# Mutations at the interface of a nanobody and an ArsR family regulator

The target, an ArsR family transcriptional regulator from Pseudomonadota (possibly one domain of it): MSETIRHIVRRAILELLADIGGRHNDAELKLLLQPMGHRVSGREIRADLQQLCDERLVALEAVGGYLIAEITEDGRDCAEGNLVAPGVYRHRVMR

The starting nanobody: QVQLVESGGGLVQAGGSLRLSCAASGYIDGINLVGWFRQAPGKEREGVAAMIIRTGRLLYADSVKGRFTISRDKGKNTVYLQMDSLKPEDTATYYCAALQRVPGGYFVFHWGQGTQVTVSS

Co-folded model of the target and the binder:
Amino acid sequence: MSETIRHIVRRAILELLADIGGRHNDAELKLLLQPMGHRVSGREIRADLQQLCDERLVALEAVGGYLIAEITEDGRDCAEGNLVAPGVYRHRVMR
Amino acid sequence: QVQLVESGGGLVQAGGSLRLSCAASGYIDGINLVGWFRQAPGKEREGVAAMIIRTGRLLYADSVKGRFTISRDKGKNTVYLQMDSLKPEDTATYYCAALQRVPGGYFVFHWGQGTQVTVSS
């Protein structure tokens, strides 16, 4: 349950970053996940961002106590369902 | 600078409706998301609804899906929150927020002053 929820949250992070573009810090992303139905702690979102970075789906930079994330091309492909990545929820396509 | 002004709050009985407005003025270039957040006494602020400006994608918290609708009047730089089937647990101060791009590729949140919504049983 909690592992599946983290996979779903990581997918939501990628979808959000693909939609809004640009560079966003972890505090902003935490707030923006709420109207997507996801409540995460500061520790949890930083861990999720690190996992996404380890899979090269986002680029991370530490600045002034924040983690700043920017989605990569692979991250966009994953958000769109065109790439499968460890730790990221995979939607089943319904036709 | 960006100024956000909320209006439309008030007292309403459970099951009723209210429509909140958020008018944006000043330097609004680079706003890519506008949304509504709320905070009840003793609780953390929570995201309720948002609109991605570039794509028009609408986002809703599970607690308000099917009851609240976010919409936009592009010509007036105004975003609305239509709140139907209101419940006492919707009682909160509602804040408009905008996410704006600033130099360096970063973003900043702008917040309105808040408007009170009180739902009585």

The site on the target comprises a helical stretch from Glu15 to Ile20, a loop from Gly21 to His24, and a second helical stretch from Glu28 to Met36, with Arg39 and the strand residue Glu70 adjoining. All structures and binding outcomes here are predicted, and none is measured. Numbering is sequential along each chain and follows no antibody scheme. Mutations are always in the binder, and each variant is compared with its parent, the best design up to that point.

(1) N32K and Y106L replace CDR1 Asn32, which packs against target Ile20 and hydrogen-bonds to its backbone, and CDR3 Tyr106, which rests on target Arg23 and Ile68. As a result, predicted affinity is neither gained nor lost, and the parent stands. Lys32 only grazes Ile20, Leu106 makes no lasting contact, and binder Gly104 loses its backbone bond to Arg23. These contacts appear dispensable.

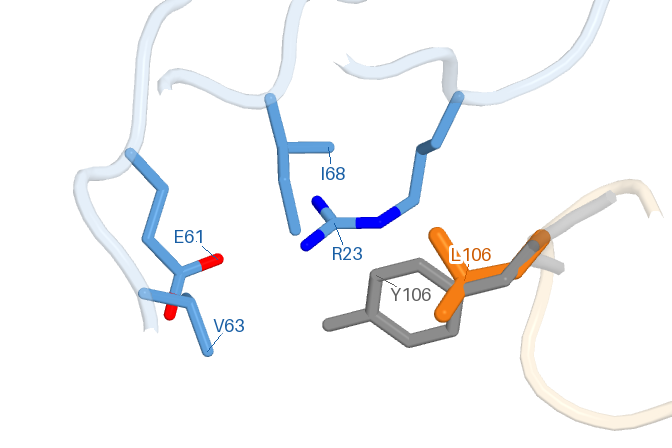
Y106L near target Arg23, Glu61, Val63 and Ile68, with the old side chain gray, the new one orange and target residues blue. The close-ups each come from a single predicted structure, whose polar contacts are dashed; some don't hold up in repeat predictions, and the text doesn't count them.

(2) N32D and R54N alter Asn32, beside target Ile20, and CDR2 Arg54, which hydrogen-bonds to the backbone of target Ala18 and Asp19. Once they are made, the binder is expected to grip more loosely than the parent, which is kept. No reliable complex emerges. Adding a negative charge and removing a positive one near Asp19 may both be unfavorable.

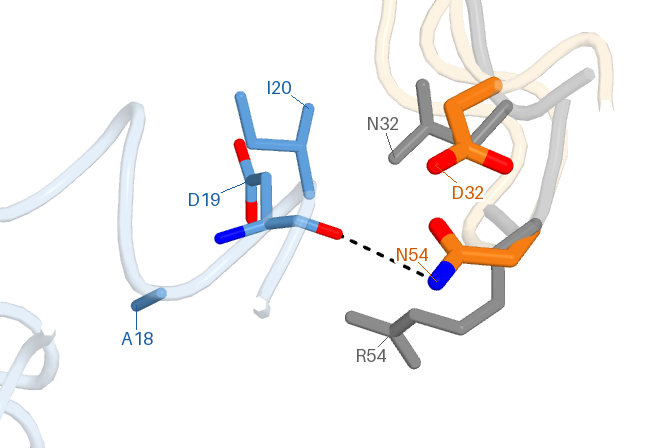
R54N and N32D with target Ala18, Asp19 and Ile20.

(3) G105N adds a side chain to a CDR3 glycine that bonds backbone to backbone with target Arg23. Here predicted binding gets better, and the variant becomes the parent. Asn105 keeps that bond and adds a hydrogen bond to target Glu70. An amide is a natural donor to a carboxylate, and this second attachment probably helps seat the loop.

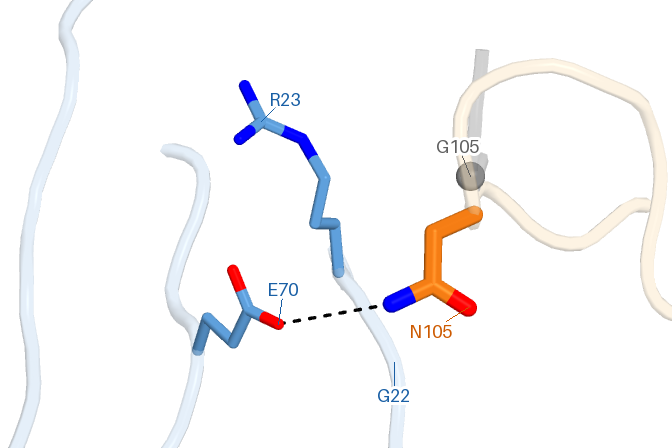
G105N with target Gly22, Arg23 and Glu70.

(4) A50T and Y106N change CDR2 Ala50, which lies against target Pro35, and Tyr106, against Arg23 and Ile68. Following these mutations, the target is predicted to be bound better, and both are carried forward. Thr50 stays on Pro35, while Asn106 hydrogen-bonds to Arg23. Binder Leu99 gains packing on target His24, and binder Ile52 loses it on Ile20. Either a fuller fit against the proline or the new polar bond could be responsible.

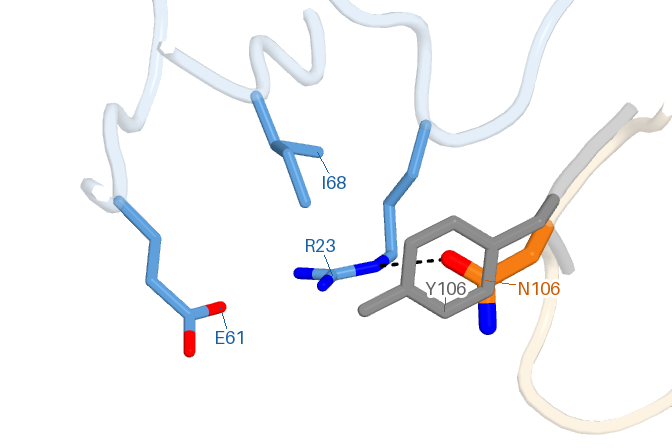
Y106N with target Arg23, Glu61 and Ile68.

(5) R101T and F107E replace CDR3 Arg101, which brushes target Ile20 to Gly22, and Phe107, which covers Gly21, Gly22 and His24. With the binder so modified, its computed affinity falls, and the parent is retained. Thr101 is out of contact, and Glu107 still meets Gly22 and His24. Binder Leu99 gains packing on Ile20, but Asn105 and Asn106 lose their hydrogen bonds to the target. The shift toward negative charge may unsettle CDR3 beside a partly acidic surface.

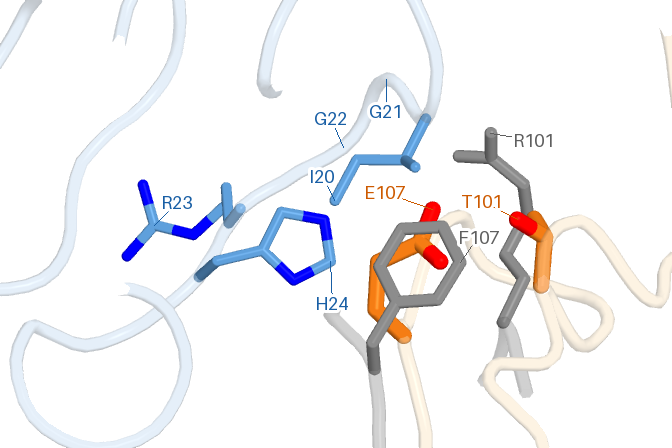
F107E and R101T with target Ile20 through His24.

(6) N105G removes the side chain of Asn105, the residue bonded to target Glu70 and the Arg23 backbone. The variant is predicted to be affinity-lowering, so Asn105 stays. Glycine preserves the backbone bond but cannot reach Glu70. Together with variant 3, this reversal ties the benefit to the asparagine itself.

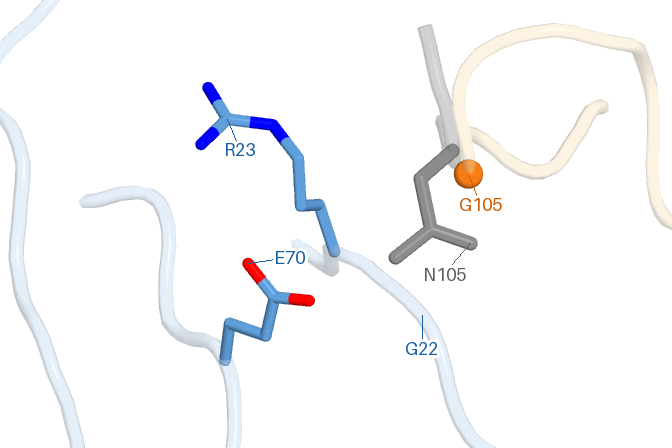
N105G with target Gly22, Arg23 and Glu70.

(7) L33I and F107Q alter CDR1 Leu33, which packs on target Ile20 and Leu32, and Phe107, on Gly21, Gly22 and His24. In consequence, modelled affinity is lost, and neither is adopted. Ile33 keeps both partners, whereas Gln107 retains only His24, although binder Asn32 and Asn105 gain packing on Ile20 and Gly22 respectively. A flat ring may cover the glycines better than a flexible chain, but the isoleucine could also contribute.

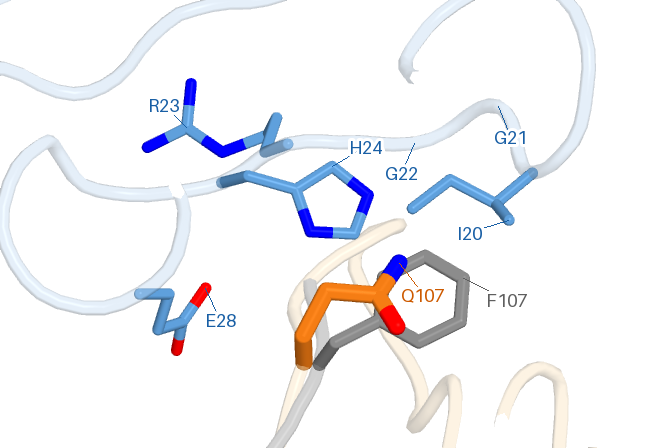
F107Q with target Ile20 through His24 and Glu28.

(8) I52K, N105Q and N106I change CDR2 Ile52, in light contact with target Asp19 and Ile20, Asn105, bonded to Arg23 and Glu70, and Asn106, bonded to Arg23. With these in place, the predicted grip is far looser, and the parent remains. The binder has no dependable placement, so no contacts can be read. Disturbing both asparagines while putting a charge near Ile20 offers several possible causes.

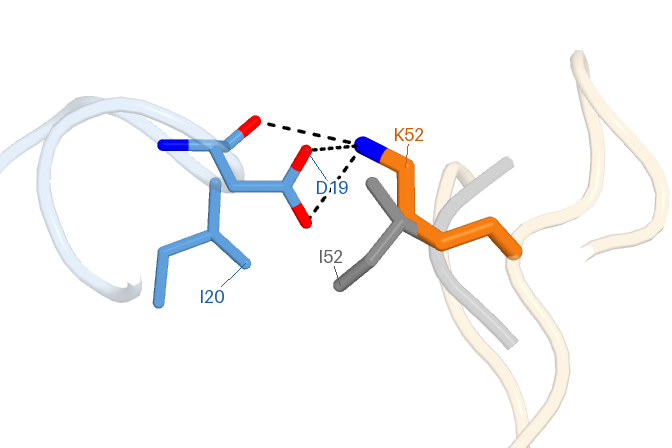
I52K with target Asp19 and Ile20.

(9) F107H and V108E replace Phe107, on target Gly21, Gly22 and His24, and its neighbor Val108, which has no regular partner. In this case predicted binding stays about where it was, and the parent is unchanged. His107 packs on Gly22 and His24 and hydrogen-bonds to the Arg23 backbone, while binder Arg54 gains a bond to the Ala18 backbone. Glu108 just reaches target Glu28, where repulsion might cancel a benefit.

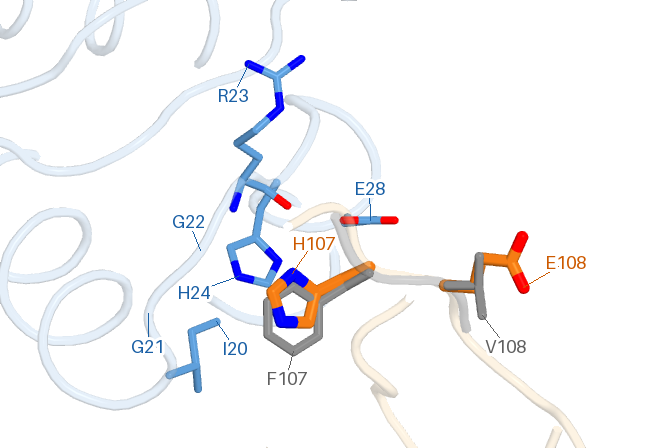
F107H and V108E with target Ile20 through His24 and Glu28.

(10) N106S and F109A shorten Asn106, bonded to target Arg23, and CDR3 Phe109, which packs on target Glu28 and Leu32. After this change, the target is expected to be bound far worse, and the variant is dropped. Ser106 scarcely reaches Arg23, Ala109 loses contact, and binder Leu99 no longer packs on His24. Removing a large ring probably leaves a gap against the helix, although the serine may share the cost.

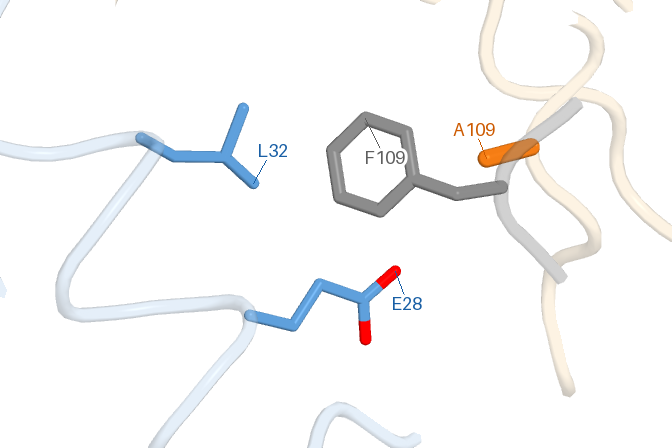
F109A with target Glu28 and Leu32.

(11) D29P, G30N and F107H alter two CDR1 residues without consistent target contact, together with Phe107, on target Gly21, Gly22 and His24. Through these mutations, predicted affinity rises, and all three enter the parent. His107 packs on Gly22 and His24 and hydrogen-bonds to His24 and the backbone of Gly21 and Arg23. Pro29 and Asn30 remain off the target, though binder Asn32 gains packing on Ile20. A polar ring seems suited to this exposed backbone, but histidine brought no net gain in variant 9, and a stiffer CDR1 may matter too.

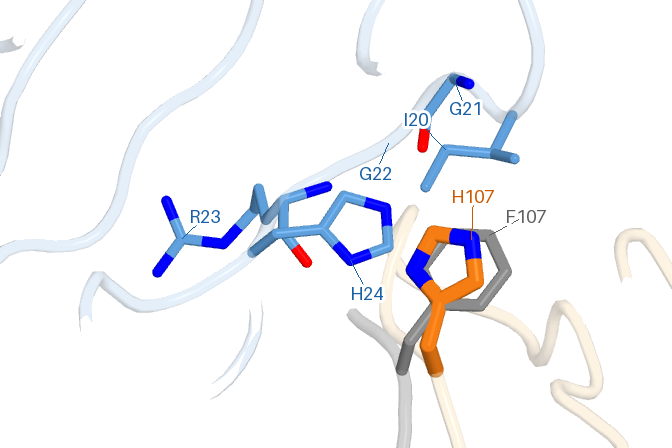
F107H with target Ile20 through His24.

(12) P103R replaces a CDR3 proline that has no stable target contact. The variant is predicted to be affinity-preserving and is not carried forward. Arg103 finds no partner either. Binder Ile52 gains packing on target Ile20 while Asn105 loses its bond to Glu70, so that bond may be replaceable in this context.

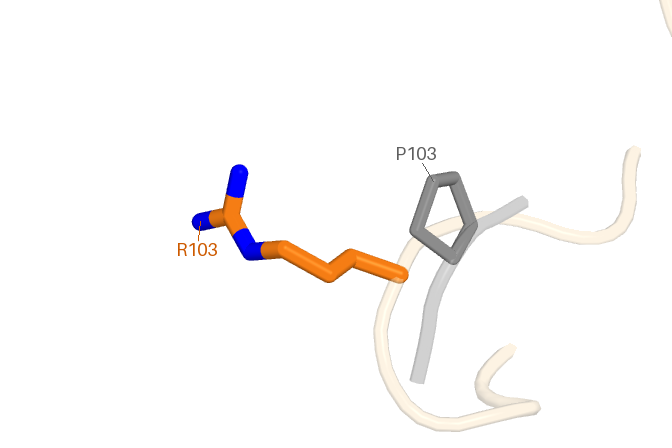
P103R, with no target residue close enough to be drawn.

(13) P103R and V108T change Pro103 and Val108, neither of which engages the target. The result is no clear gain or loss of computed affinity, and the parent stands. Both new residues stay out of contact, and the bond from binder Asn105 to target Glu70 again disappears. Comparison with variant 12 suggests that the threonine does little.

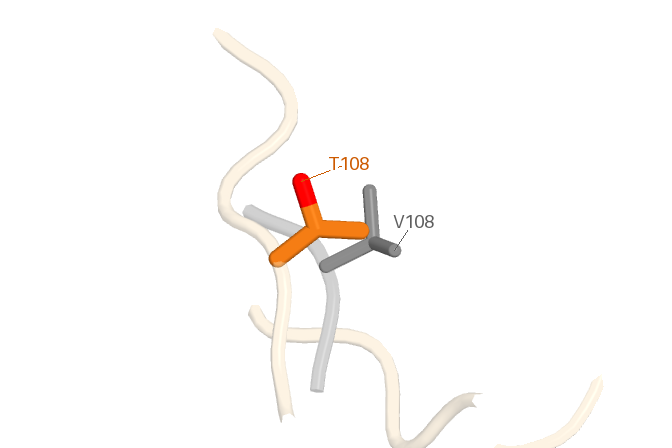
V108T, with no target residue near enough to be drawn.

(14) L33I, L99V and R101S replace Leu33, on target Ile20 and Leu32, CDR3 Leu99, grazing Ile20 and His24, and Arg101, grazing Ile20 to Gly22. Once they are introduced, the modelled grip is much looser, and the parent is kept. Ile33 retains its partners, Val99 brushes only His24, and Ser101 touches nothing consistently. These modest contact changes do not explain so large a loss.

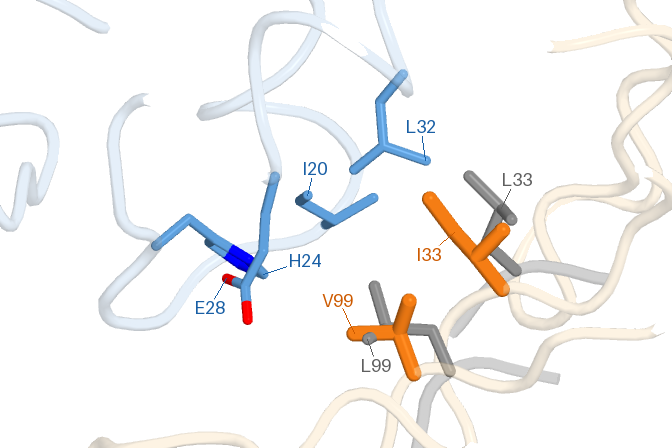
L33I and L99V with target Ile20, His24, Glu28 and Leu32.

(15) L59I and G104L alter CDR2 Leu59, on target Pro35 and Met36, and CDR3 Gly104, which skims Arg23. For this pair, predicted binding gets far worse, and both are discarded. The new residues keep the same partners, but binder Thr50 and Tyr60 lose their packing and backbone bond, respectively, with Pro35, and Asn32 loses packing on Ile20. Branching at position 59 or lost flexibility at 104 may shift the binder.

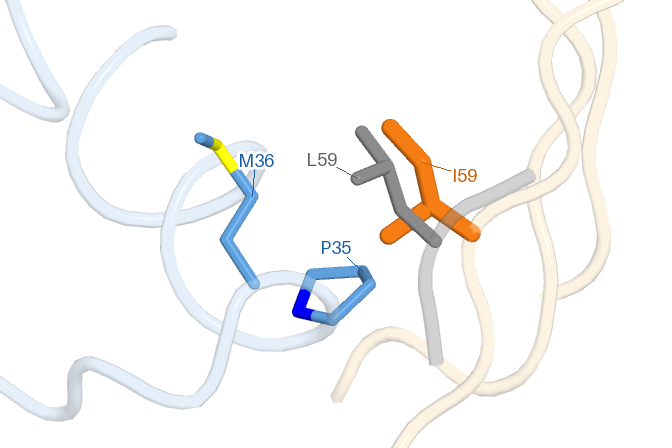
L59I with target Pro35 and Met36.

(16) R54T, T55F and F109S change Arg54, salt-bridged to target Asp19, CDR2 Thr55, which has no steady partner, and Phe109, on Glu28 and Leu32. Following them, the target is predicted to be bound much more weakly, and the parent remains. Thr54 and Ser109 barely reach Asp19 and Glu28 respectively, while Phe55 packs on Asp19. In the binder framework, Phe37 gains contact with target Leu32 and Trp111 loses Leu31. The new packing probably cannot replace both a charge pair and the ring at 109.

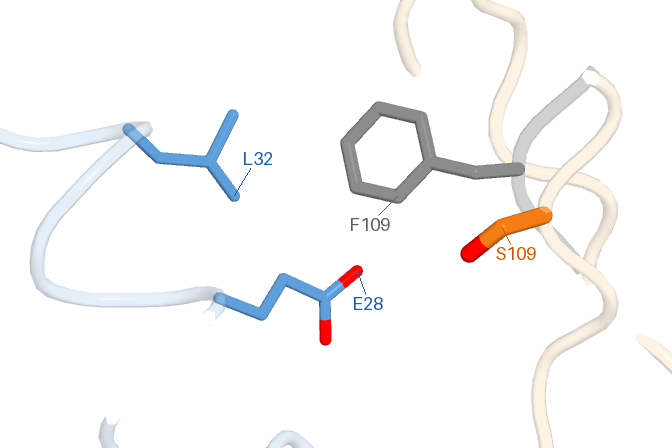
F109S with target Glu28 and Leu32.

(17) L33K, R57K and L99I replace Leu33, on target Ile20 and Leu32, CDR2 Arg57, salt-bridged to Asp19, and Leu99, lightly against Ile20 and His24. So modified, the binder falls sharply in predicted affinity, and the variant is set aside. No trustworthy binding arrangement is found. Burying lysine between hydrophobic target residues is a plausible cause, though it is not tested alone.

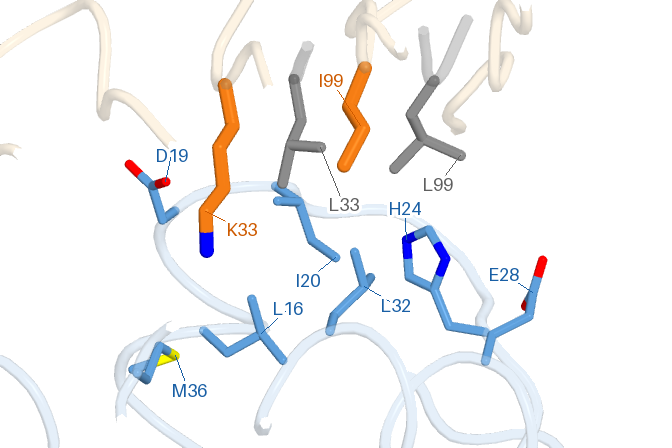
L33K and L99I with target Leu16, Asp19, Ile20, His24, Glu28, Leu32 and Met36.

(18) N32A and V102I alter Asn32, which packs on target Ile20 and bonds to its backbone, and CDR3 Val102, which lies clear of the target. The variant is predicted to be affinity-enhancing and replaces the parent. Ala32 packs on Ile20 without the hydrogen bond, and Ile102 remains out of contact. Binder Phe37 gains packing on target Leu32, while His107 gains a bond to Glu28 but loses its Gly22 packing and His24 bond. A small nonpolar residue may sit more easily against Ile20, though the two mutations are not separated.

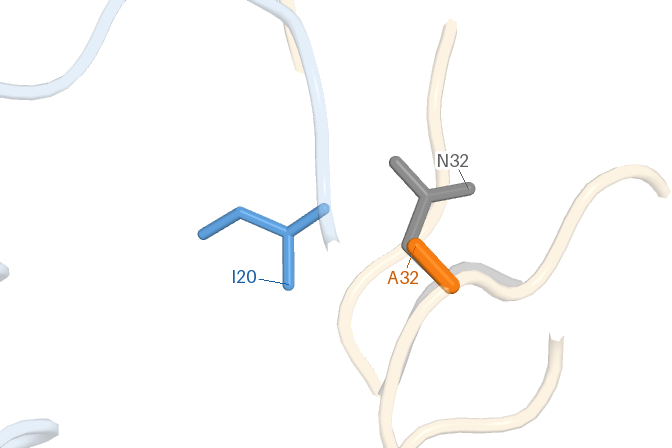
N32A with target Ile20.

Variant 18 is the best design overall. It carries D29P, G30N, N32A, A50T, V102I, G105N, Y106N and F107H, has a confidently modelled interface, and is predicted to bind far better than the starting nanobody.

Its sequence is: QVQLVESGGGLVQAGGSLRLSCAASGYIPNIALVGWFRQAPGKEREGVATMIIRTGRLLYADSVKGRFTISRDKGKNTVYLQMDSLKPEDTATYYCAALQRIPGNNHVFHWGQGTQVTVSS

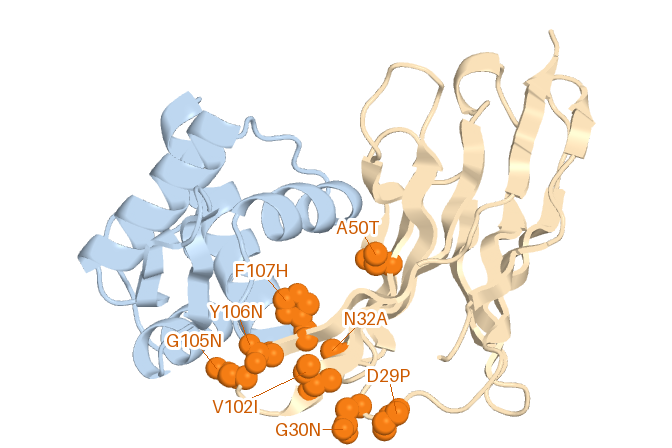
The whole final complex, with the target pale blue, the binder pale orange and side chains that differ from the start as orange spheres.

Against this target, the predictions favor nonpolar cover for the helical surfaces: binder Ala32 and Leu33 on target Ile20, Leu33, Phe37 and Phe109 on Leu32, Phe37 and Trp111 on Leu31, and Thr50 and Leu59 on Pro35. Charge pairs flank this patch, with binder Arg54 and Arg57 meeting target Asp19 and Glu15, and binder Glu44 and Glu46 meeting Lys30 and Arg39. Along the target's Gly21 to His24 loop, they favor hydrogen-bonding groups in CDR3: asparagine at 105, which reaches Glu70 and is the only benefit shown in isolation, and a ring at 107, histidine in the best design. Binder positions 103 and 108 appear tolerant.

The predictions disfavor glycine at 105 and, less certainly because the mutations come in combinations, small residues at 109, glutamate or glutamine at 107, and replacement of Leu33, Arg54, Leu99 or Arg101. Even leucine-to-isoleucine exchanges appear only in variants predicted to bind worse, so side-chain shape may matter as much as hydrophobicity.